The target was a cyclic-phosphate processing Receiver domain-containing protein from Stanwilliamsviridae, or possibly one domain of it. The site lay mostly on helices, with a neighbouring strand and loops, and the binder was an antibody Fv.

Target sequence: MRVWLDDLREAPDGWLWLTSSHAAINWLEWARMMNVHPQVWSFDHDLGGDDTSRIVVLWMCEHNFWPVECKVHSANPVGIEWLRGMIQRYAPEGTLK

Starting Fv: VH: EVQLVESGGGLVQPKGSLKLSCAASGFDFSLSIMNWVRQAPGKGLEWVARIYSKSLNYVTYYADSVKDRFTISRDDSQSMLYLQMNNLKTEDTAMYYCVRVALPYWGQGTSVTVSS VL: DIQMTQSPASLSASVGETVTITCRASGNINVFLAWFQQKQGKSPQLLVYNANTLKDGVPSRFSGSGSGTQYSLKINSLQPEDFGSYYCQHGLGPSQTFGGGTKLEIK

Here is the predicted structure of the unmutated complex.
Amino acid sequence: MRVWLDDLREAPDGWLWLTSSHAAINWLEWARMMNVHPQVWSFDHDLGGDDTSRIVVLWMCEHNFWPVECKVHSANPVGIEWLRGMIQRYAPEGTLK
Amino acid sequence: EVQLVESGGGLVQPKGSLKLSCAASGFDFSLSIMNWVRQAPGKGLEWVARIYSKSLNYVTYYADSVKDRFTISRDDSQSMLYLQMNNLKTEDTAMYYCVRVALPYWGQGTSVTVSS
Amino acid sequence: DIQMTQSPASLSASVGETVTITCRASGNINVFLAWFQQKQGKSPQLLVYNANTLKDGVPSRFSGSGSGTQYSLKINSLQPEDFGSYYCQHGLGPSQTFGGGTKLEIK
Repeated sequence: MRVWLDDLREAPDGWLWLTSSHAAINWLEWARMMNVHPQVWSFDHDLGGDDTSRIVVLWMCEHNFWPVECKVHSANPVGIEWLRGMIQRYAPEGTLK
Repeated sequence: EVQLVESGGGLVQPKGSLKLSCAASGFDFSLSIMNWVRQAPGKGLEWVARIYSKSLNYVTYYADSVKDRFTISRDDSQSMLYLQMNNLKTEDTAMYYCVRVALPYWGQGTSVTVSS
Repeated sequence: DIQMTQSPASLSASVGETVTITCRASGNINVFLAWFQQKQGKSPQLLVYNANTLKDGVPSRFSGSGSGTQYSLKINSLQPEDFGSYYCQHGLGPSQTFGGGTKLEIK
């Protein structure tokens, strides 16, 4: 399963398109209970209004439940640094691409 | 074994208040996203409120029908979920269920009757 | 919020028949859909999640299908214990909206 988390830019063909942190966390809660790890998760940082992907990465840290591969596709340089730094620090080695 | 046990239901007059409790065991409550769901007699299921974990800043959400009247809260040290219900209306009459989000586990429910 | 429209509201069928219950979402829910069974006097029990995955212990005569905005629960070869109410629920957004329910009565 490949997941595209972005409120504005459409997911690539064959990817699951999630548009908010709430949708992402709800999907991850179901995935964790089933022990189904996403193969790839690509994050935008800004998800509209005050919503961001930060709370999604915090959820992944809290539960130690990670996609096999994480990517960041944001245009926000501060957001990129935060997301990549957290994934690099807490996810298994090799998760961040 | 996951268990969710609701309590605090009863008969209350319109414009009254009631506080529901849910005792959780068998899982790490402090890491769980928790919900209240209700079912009016002979009716379907209606989601009421949700609260996130501490690390997710205890963010809360409410159904429009209960917004500004109901307050969801939790006590992680006691593994308790709460629903404070104020300004109750007859349409709030229902069985109230404590629900863990996905894979959902449901309690047995506590009955609330709002009647003159 | 995404609304769920469940049909039919009531369904009567004989033991051994096959029935289908449908849920339609007002927007794309990307297979974030669960099906619940509620027997009289009991709390709801999960049957299917992620649209088509059976929970462990659910008989194989139950199956879920669908994508996008259209989803179905199929019950093959109805048994007497299948009597009760059935609900869909989407997993997107904070509201976690349920369908209106389907009361399944055995003839």

Numbering is sequential along each chain, with no antibody scheme applied. Binder residues are labelled VH or VL, and unlabelled residues belong to the target. Every structure and every gain, loss or tie below was computed, not measured.

At the start, VH CDR-H2 reached Ile55, Leu58, Trp59 and Glu62, CDR-H3 lay against Glu29 and Met33, and VL covered the area around Asn26, Trp27, Trp30 and Met34.

## Variant 1

VH L56F, R100N and V101M together were predicted to impair binding severely. VH Leu56 in CDR-H2 had rested against Ile55, Leu58 and Trp59, while the two CDR-H3 residues only grazed the target. No reliable pose emerged for the variant. A rigid phenyl ring may have fitted that hydrophobic patch poorly, but either CDR-H3 mutation could also have been responsible.

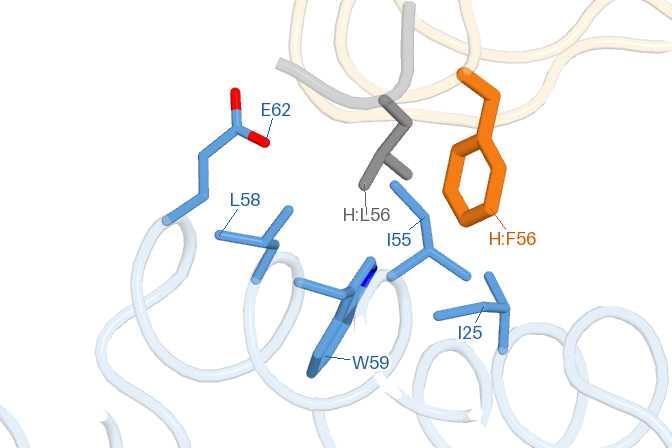
VH L56F with Ile25, Ile55, Leu58, Trp59 and Glu62, showing the old side chain in gray, the new one in orange and target residues in blue. These views use one predicted model apiece and draw its polar contacts as dashes; the discussion ignores those that don't recur across predictions.

## Variant 2

With VL T53S and Q96L, computed binding went up, and this became the working design. VL position 53 in CDR-L2 had no stable contact in either form, and VL Leu96 in CDR-L3 gave up the glutamine's faint touch on Asn26. Elsewhere, VL Phe32 gained Trp30 and VH Tyr52 stopped packing against His22. The contacts did not clearly explain the gain.

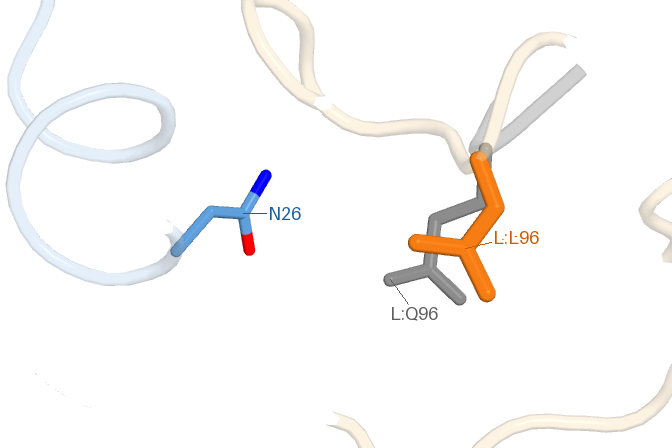
VL Q96L beside target Asn26.

## Variant 3

Combining VH S53R with VL G93M and S95F was expected to hurt badly. VH Ser53 in CDR-H2 had hydrogen-bonded to Glu62. In CDR-L3, VL Gly93 had bonded to Asn26 through its backbone, with VL Ser95 just brushing that residue. The variant could not be placed with confidence, perhaps because three large side chains crowded places where small ones had sat.

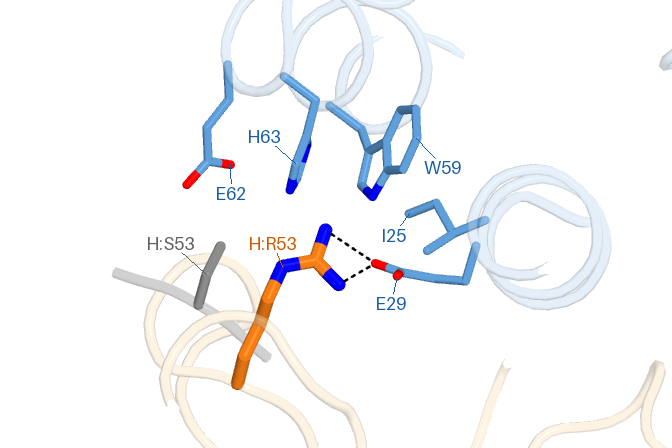
VH S53R among Ile25, Glu29, Trp59, Glu62 and His63.

## Variant 4

VH S55R plus L103A left computed binding about level, so neither was kept. In CDR-H2, VH Arg55 still leaned on Glu62 but lost the serine's hydrogen bond, and no salt bridge replaced it. In CDR-H3, VH Ala103 only grazed Trp30, where leucine had covered Met33 and Met34. Either those contacts were dispensable or the effects offset each other.

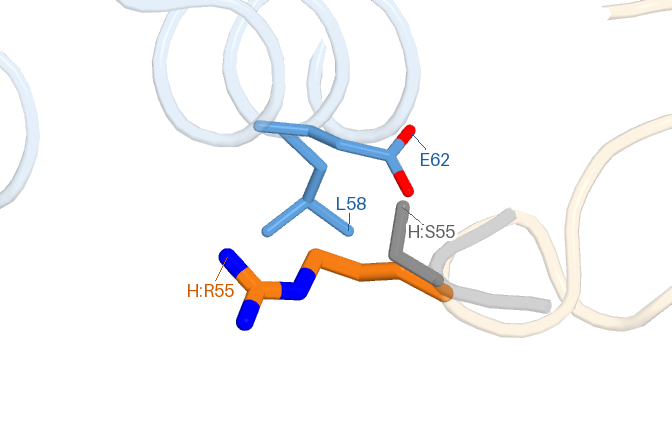
VH S55R near Leu58 and Glu62.

## Variant 5

The variant carrying VH S53N and VL Y49N underperformed by a wide margin in silico. VH Ser53 had bonded to Glu62, and the framework residue VL Tyr49 had lain against Trp30 and Met34. No dependable pose remained. A short, polar asparagine is a poor substitute for a ring on such a greasy surface, though the VH mutation may have contributed.

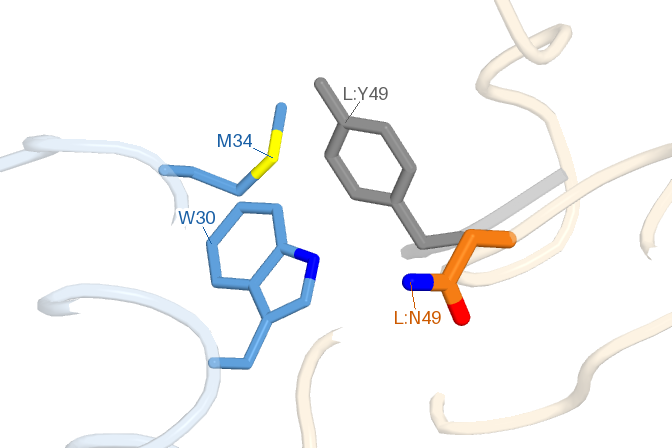
VL Y49N with Trp30 and Met34.

## Variant 6

VL F32T and P94N gave what was expected to be a much weaker binder. VL Phe32 in CDR-L1 had packed against Asn26, Trp27 and Trp30, and VL Pro94 in CDR-L3 against His22. The modelled complex became too uncertain to read. Threonine offers less hydrophobic reach and asparagine lacks proline's backbone restraint, so both were plausible causes.

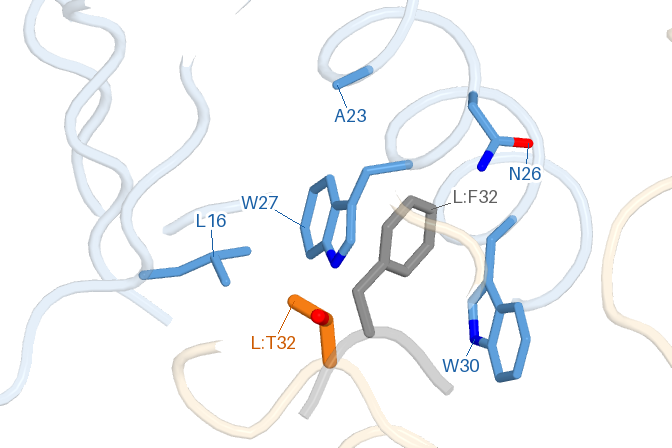
VL F32T surrounded by Leu16, Ala23, Asn26, Trp27 and Trp30.

## Variant 7

Computed binding fell sharply with VL G93P and S95D. VL Pro93 touched His22, Ala23 and Asn26, but the glycine's backbone hydrogen bond to Asn26 disappeared, and VL Asp95 made no lasting contact. VH Leu56 also lost Leu58, and VL Phe32 lost Asn26. Proline has no backbone NH and restricts loop shape, which may have outweighed its added packing.

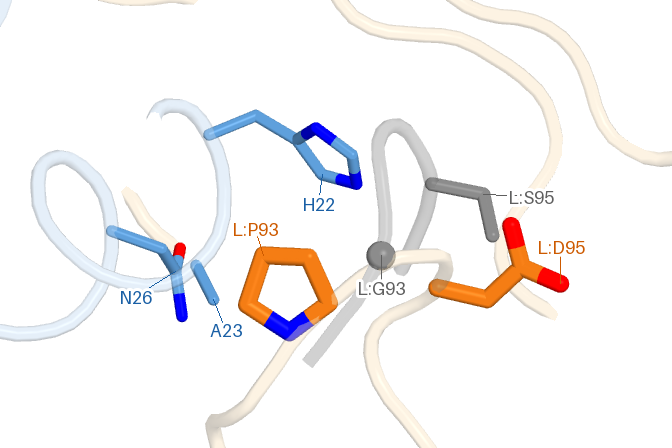
VL G93P and S95D near His22, Ala23 and Asn26.

## Variant 8

VH S30D with VL P94Q was predicted to impair binding. VH position 30 in CDR-H1 skimmed Glu62 before and after, but now brought a negative charge toward it. VL Gln94 kept only a trace of proline's contact with His22, and VH Ile33 came away from Glu29. Charge repulsion or a looser CDR-L3 could have accounted for the decline.

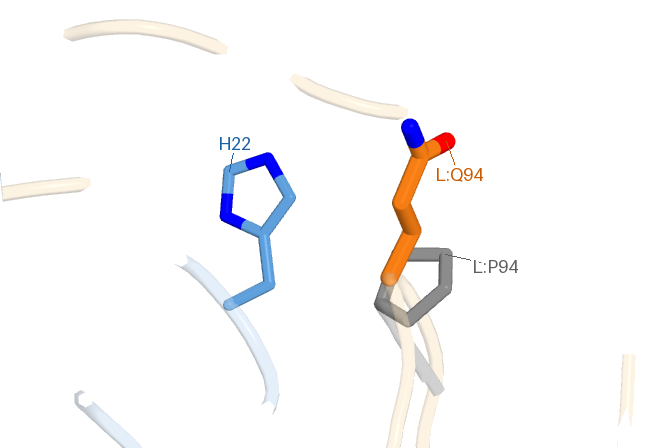
VL P94Q next to His22.

## Variant 9

The pair VH L31K and VL Y49W outperformed the working design in silico and replaced it. VH Lys31 in CDR-H1 kept leucine's packing on Glu62 and its backbone bond to His63, while adding a positive charge near the acid. VL Trp49 retained Trp30 and Met34 and extended to Ala31 and Val36, and VL Phe32 picked up Ala23. The broader indole ring probably covered this hydrophobic surface better, although the lysine may have helped too.

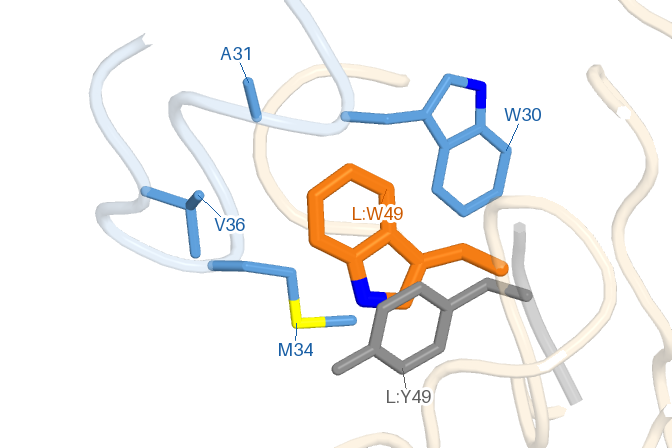
VL Y49W with Trp30, Ala31, Met34 and Val36.

## Variant 10

VH S55L and A102Y were expected to hurt. VH Leu55 stayed against Glu62 without the serine's hydrogen bond. In CDR-H3, VH Tyr102 reached Trp30 but lost the backbone bond that alanine had made to Glu29, and VH Pro104 left Met33. The bulky ring may have displaced the loop.

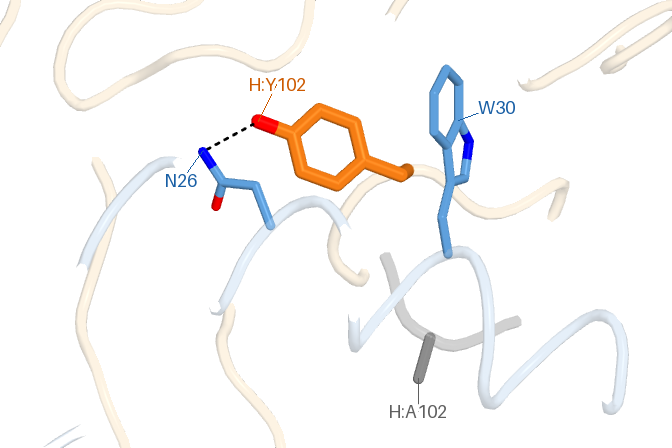
VH A102Y with Asn26 and Trp30, the old binder overlaid on the new pose.

## Variant 11

VH V101A and VL N30R were predicted to improve binding, and both entered the working design. VH Ala101 retained little of valine's contact with Glu29. In CDR-L1, VL Arg30 packed against Trp17 on the strand, replacing asparagine's hydrogen bond to that residue's backbone. VL Leu46 gained Met34, while VH Ser55 lost its packing on Glu62. Arginine's long side chain can lie well against tryptophan, but neither mutation was tested alone.

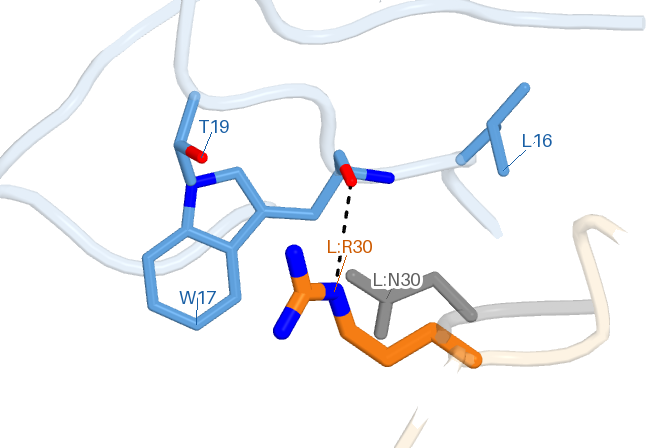
VL N30R beside Leu16, Trp17 and Thr19.

## Variant 12

With VH R100K, VL F32G and VL L96F, computed binding went down. VH Lys100 kept a positive charge close to Arg32, leaving that unfavourable pairing in place. VL Phe32 had spanned Leu18, Ala23, Asn26, Trp27 and Trp30, whereas glycine only brushed Trp30. VL Phe96 settled against Asn26 and nearby VL residues gained Leu16 and Ala23, apparently too little to make up for the missing side chain.

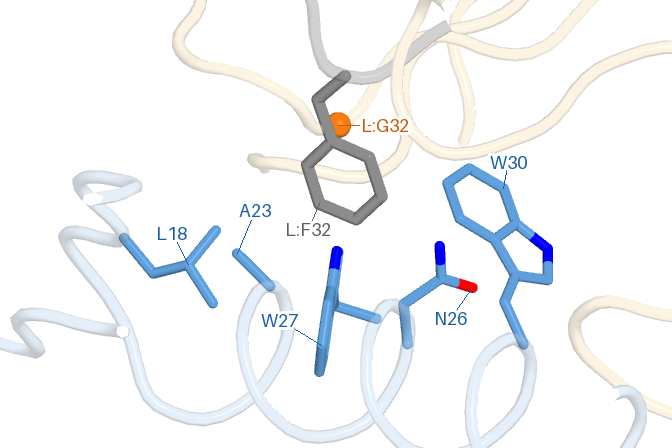
VL F32G with Leu18, Ala23, Asn26, Trp27 and Trp30.

## Variant 13

VH S55L together with the reversion VL W49Y underperformed in silico. Leucine again gave up the hydrogen bond to Glu62. VL Trp49 had by then covered Trp27, Trp30, Ala31, Met34 and Val36, but tyrosine held only Met34. VH Pro104 lost Met33, and a CDR-L3 backbone bond to His22 gave way to one with Asn26. The reduced coverage supported the case for tryptophan without isolating it.

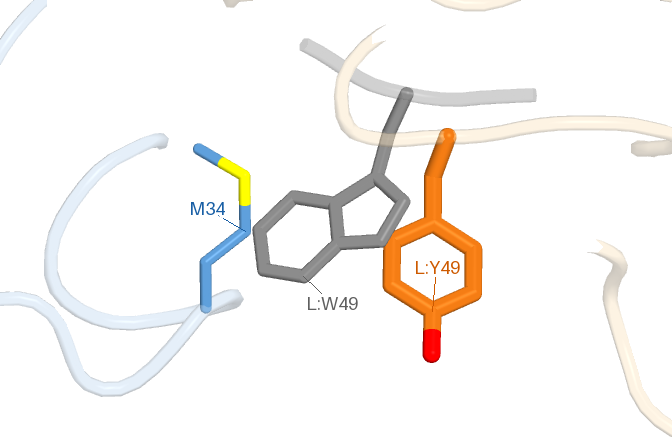
VL W49Y with Met34, the old binder overlaid on the new pose.

## Variant 14

VH P104A, VL F32L and VL G91A produced what was expected to be a stronger binder, which became the working design. VH Ala104 in CDR-H3 stayed on Met33. VL Leu32 kept Leu18, Ala23 and Trp27 but released Asn26 and Trp30. VL Ala91 in CDR-L3 packed against those same two residues while preserving its backbone bond to Asn26, suggesting that its methyl group complemented the smaller leucine. Around them, VL Asn50 and Asp56 took up contacts with Trp30 and Met34 as VL Ala34 and Leu46 lost theirs.

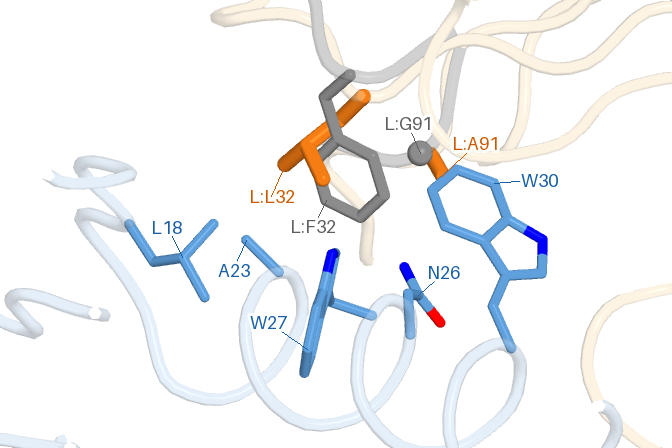
VL F32L and G91A among Leu18, Ala23, Asn26, Trp27 and Trp30.

## Variant 15

VH S55L with VL G93T and S95K made essentially no difference to predicted binding, and the working design stayed unchanged. VH Leu55 traded its Glu62 hydrogen bond for added packing on Leu58. VL Thr93 made a backbone bond to Asn26, which glycine had by then only grazed, and VL Lys95 stayed clear of the target. VH Tyr52 shifted from Ile25 and Ile55 to His22, and VL Leu92 lost its backbone bond to Ala23. Gains and losses seemed to balance.

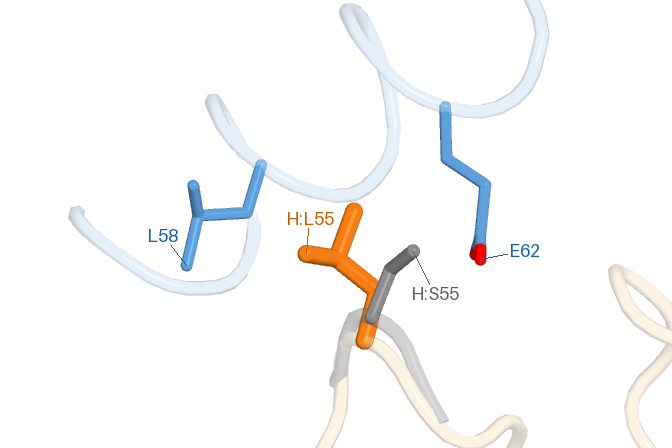
VH S55L with Leu58 and Glu62.

## Variant 16

VH S53R and VL P94K were predicted to weaken binding and were not kept. VH Arg53 replaced serine's hydrogen bond with a salt bridge to Glu62, and VL Lys94 still touched His22. Despite some new contacts elsewhere, VH Tyr52 lost Ile25 and Ile55, and VH Ile33 lost Glu29. The attractive charge pair may have come at the expense of neighbouring packing, or losing proline may have disturbed the fit.

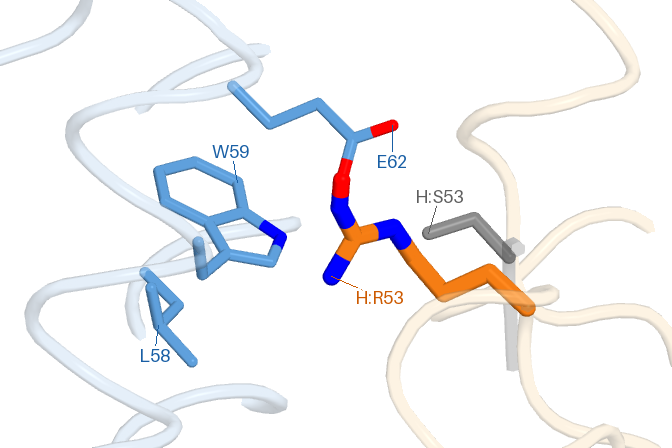
VH S53R near Leu58, Trp59 and Glu62.

## What the predictions favoured

Variant 14 was the best design overall, with a confidently modelled interface and far better predicted binding than the start. It carried VH L31K, V101A and P104A, and VL N30R, F32L, Y49W, T53S, G91A and Q96L.

Final Fv: VH: EVQLVESGGGLVQPKGSLKLSCAASGFDFSKSIMNWVRQAPGKGLEWVARIYSKSLNYVTYYADSVKDRFTISRDDSQSMLYLQMNNLKTEDTAMYYCVRAALAYWGQGTSVTVSS VL: DIQMTQSPASLSASVGETVTITCRASGNIRVLLAWFQQKQGKSPQLLVWNANSLKDGVPSRFSGSGSGTQYSLKINSLQPEDFGSYYCQHALGPSLTFGGGTKLEIK

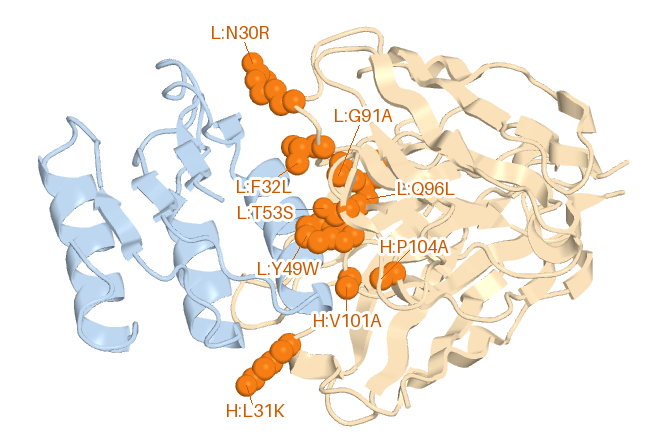
The final complex, with the target in pale blue, the binder in pale orange and side chains that differ from the start as orange spheres.

Because mutations always came in groups, the preferences at individual positions were inferences. The predictions favoured broad hydrophobic coverage, with tryptophan at VL 49 over Trp30, Met34 and Val36. Leucine at VL 32 suited Leu18, Ala23 and Trp27 when paired with a small alanine at VL 91. Arginine at VL 30 lay against Trp17, while VH Tyr52 and Leu56 covered the patch formed by Ile25, Ile55, Leu58 and Trp59.

The polar anchors were Asn26, bonded to VH Arg50 and the VL Ala91 backbone, and Glu62, bonded to VH Ser53 and Ser55 with VH Lys31 alongside. VH 55 tolerated substitution in some combinations, but every variant that replaced VH Ser53 or VL Pro94 fared worse. The predictions also argued against shrinking VL 49, glycine or threonine at VL 32, proline or methionine at VL 93, and a bulky ring at VH 102.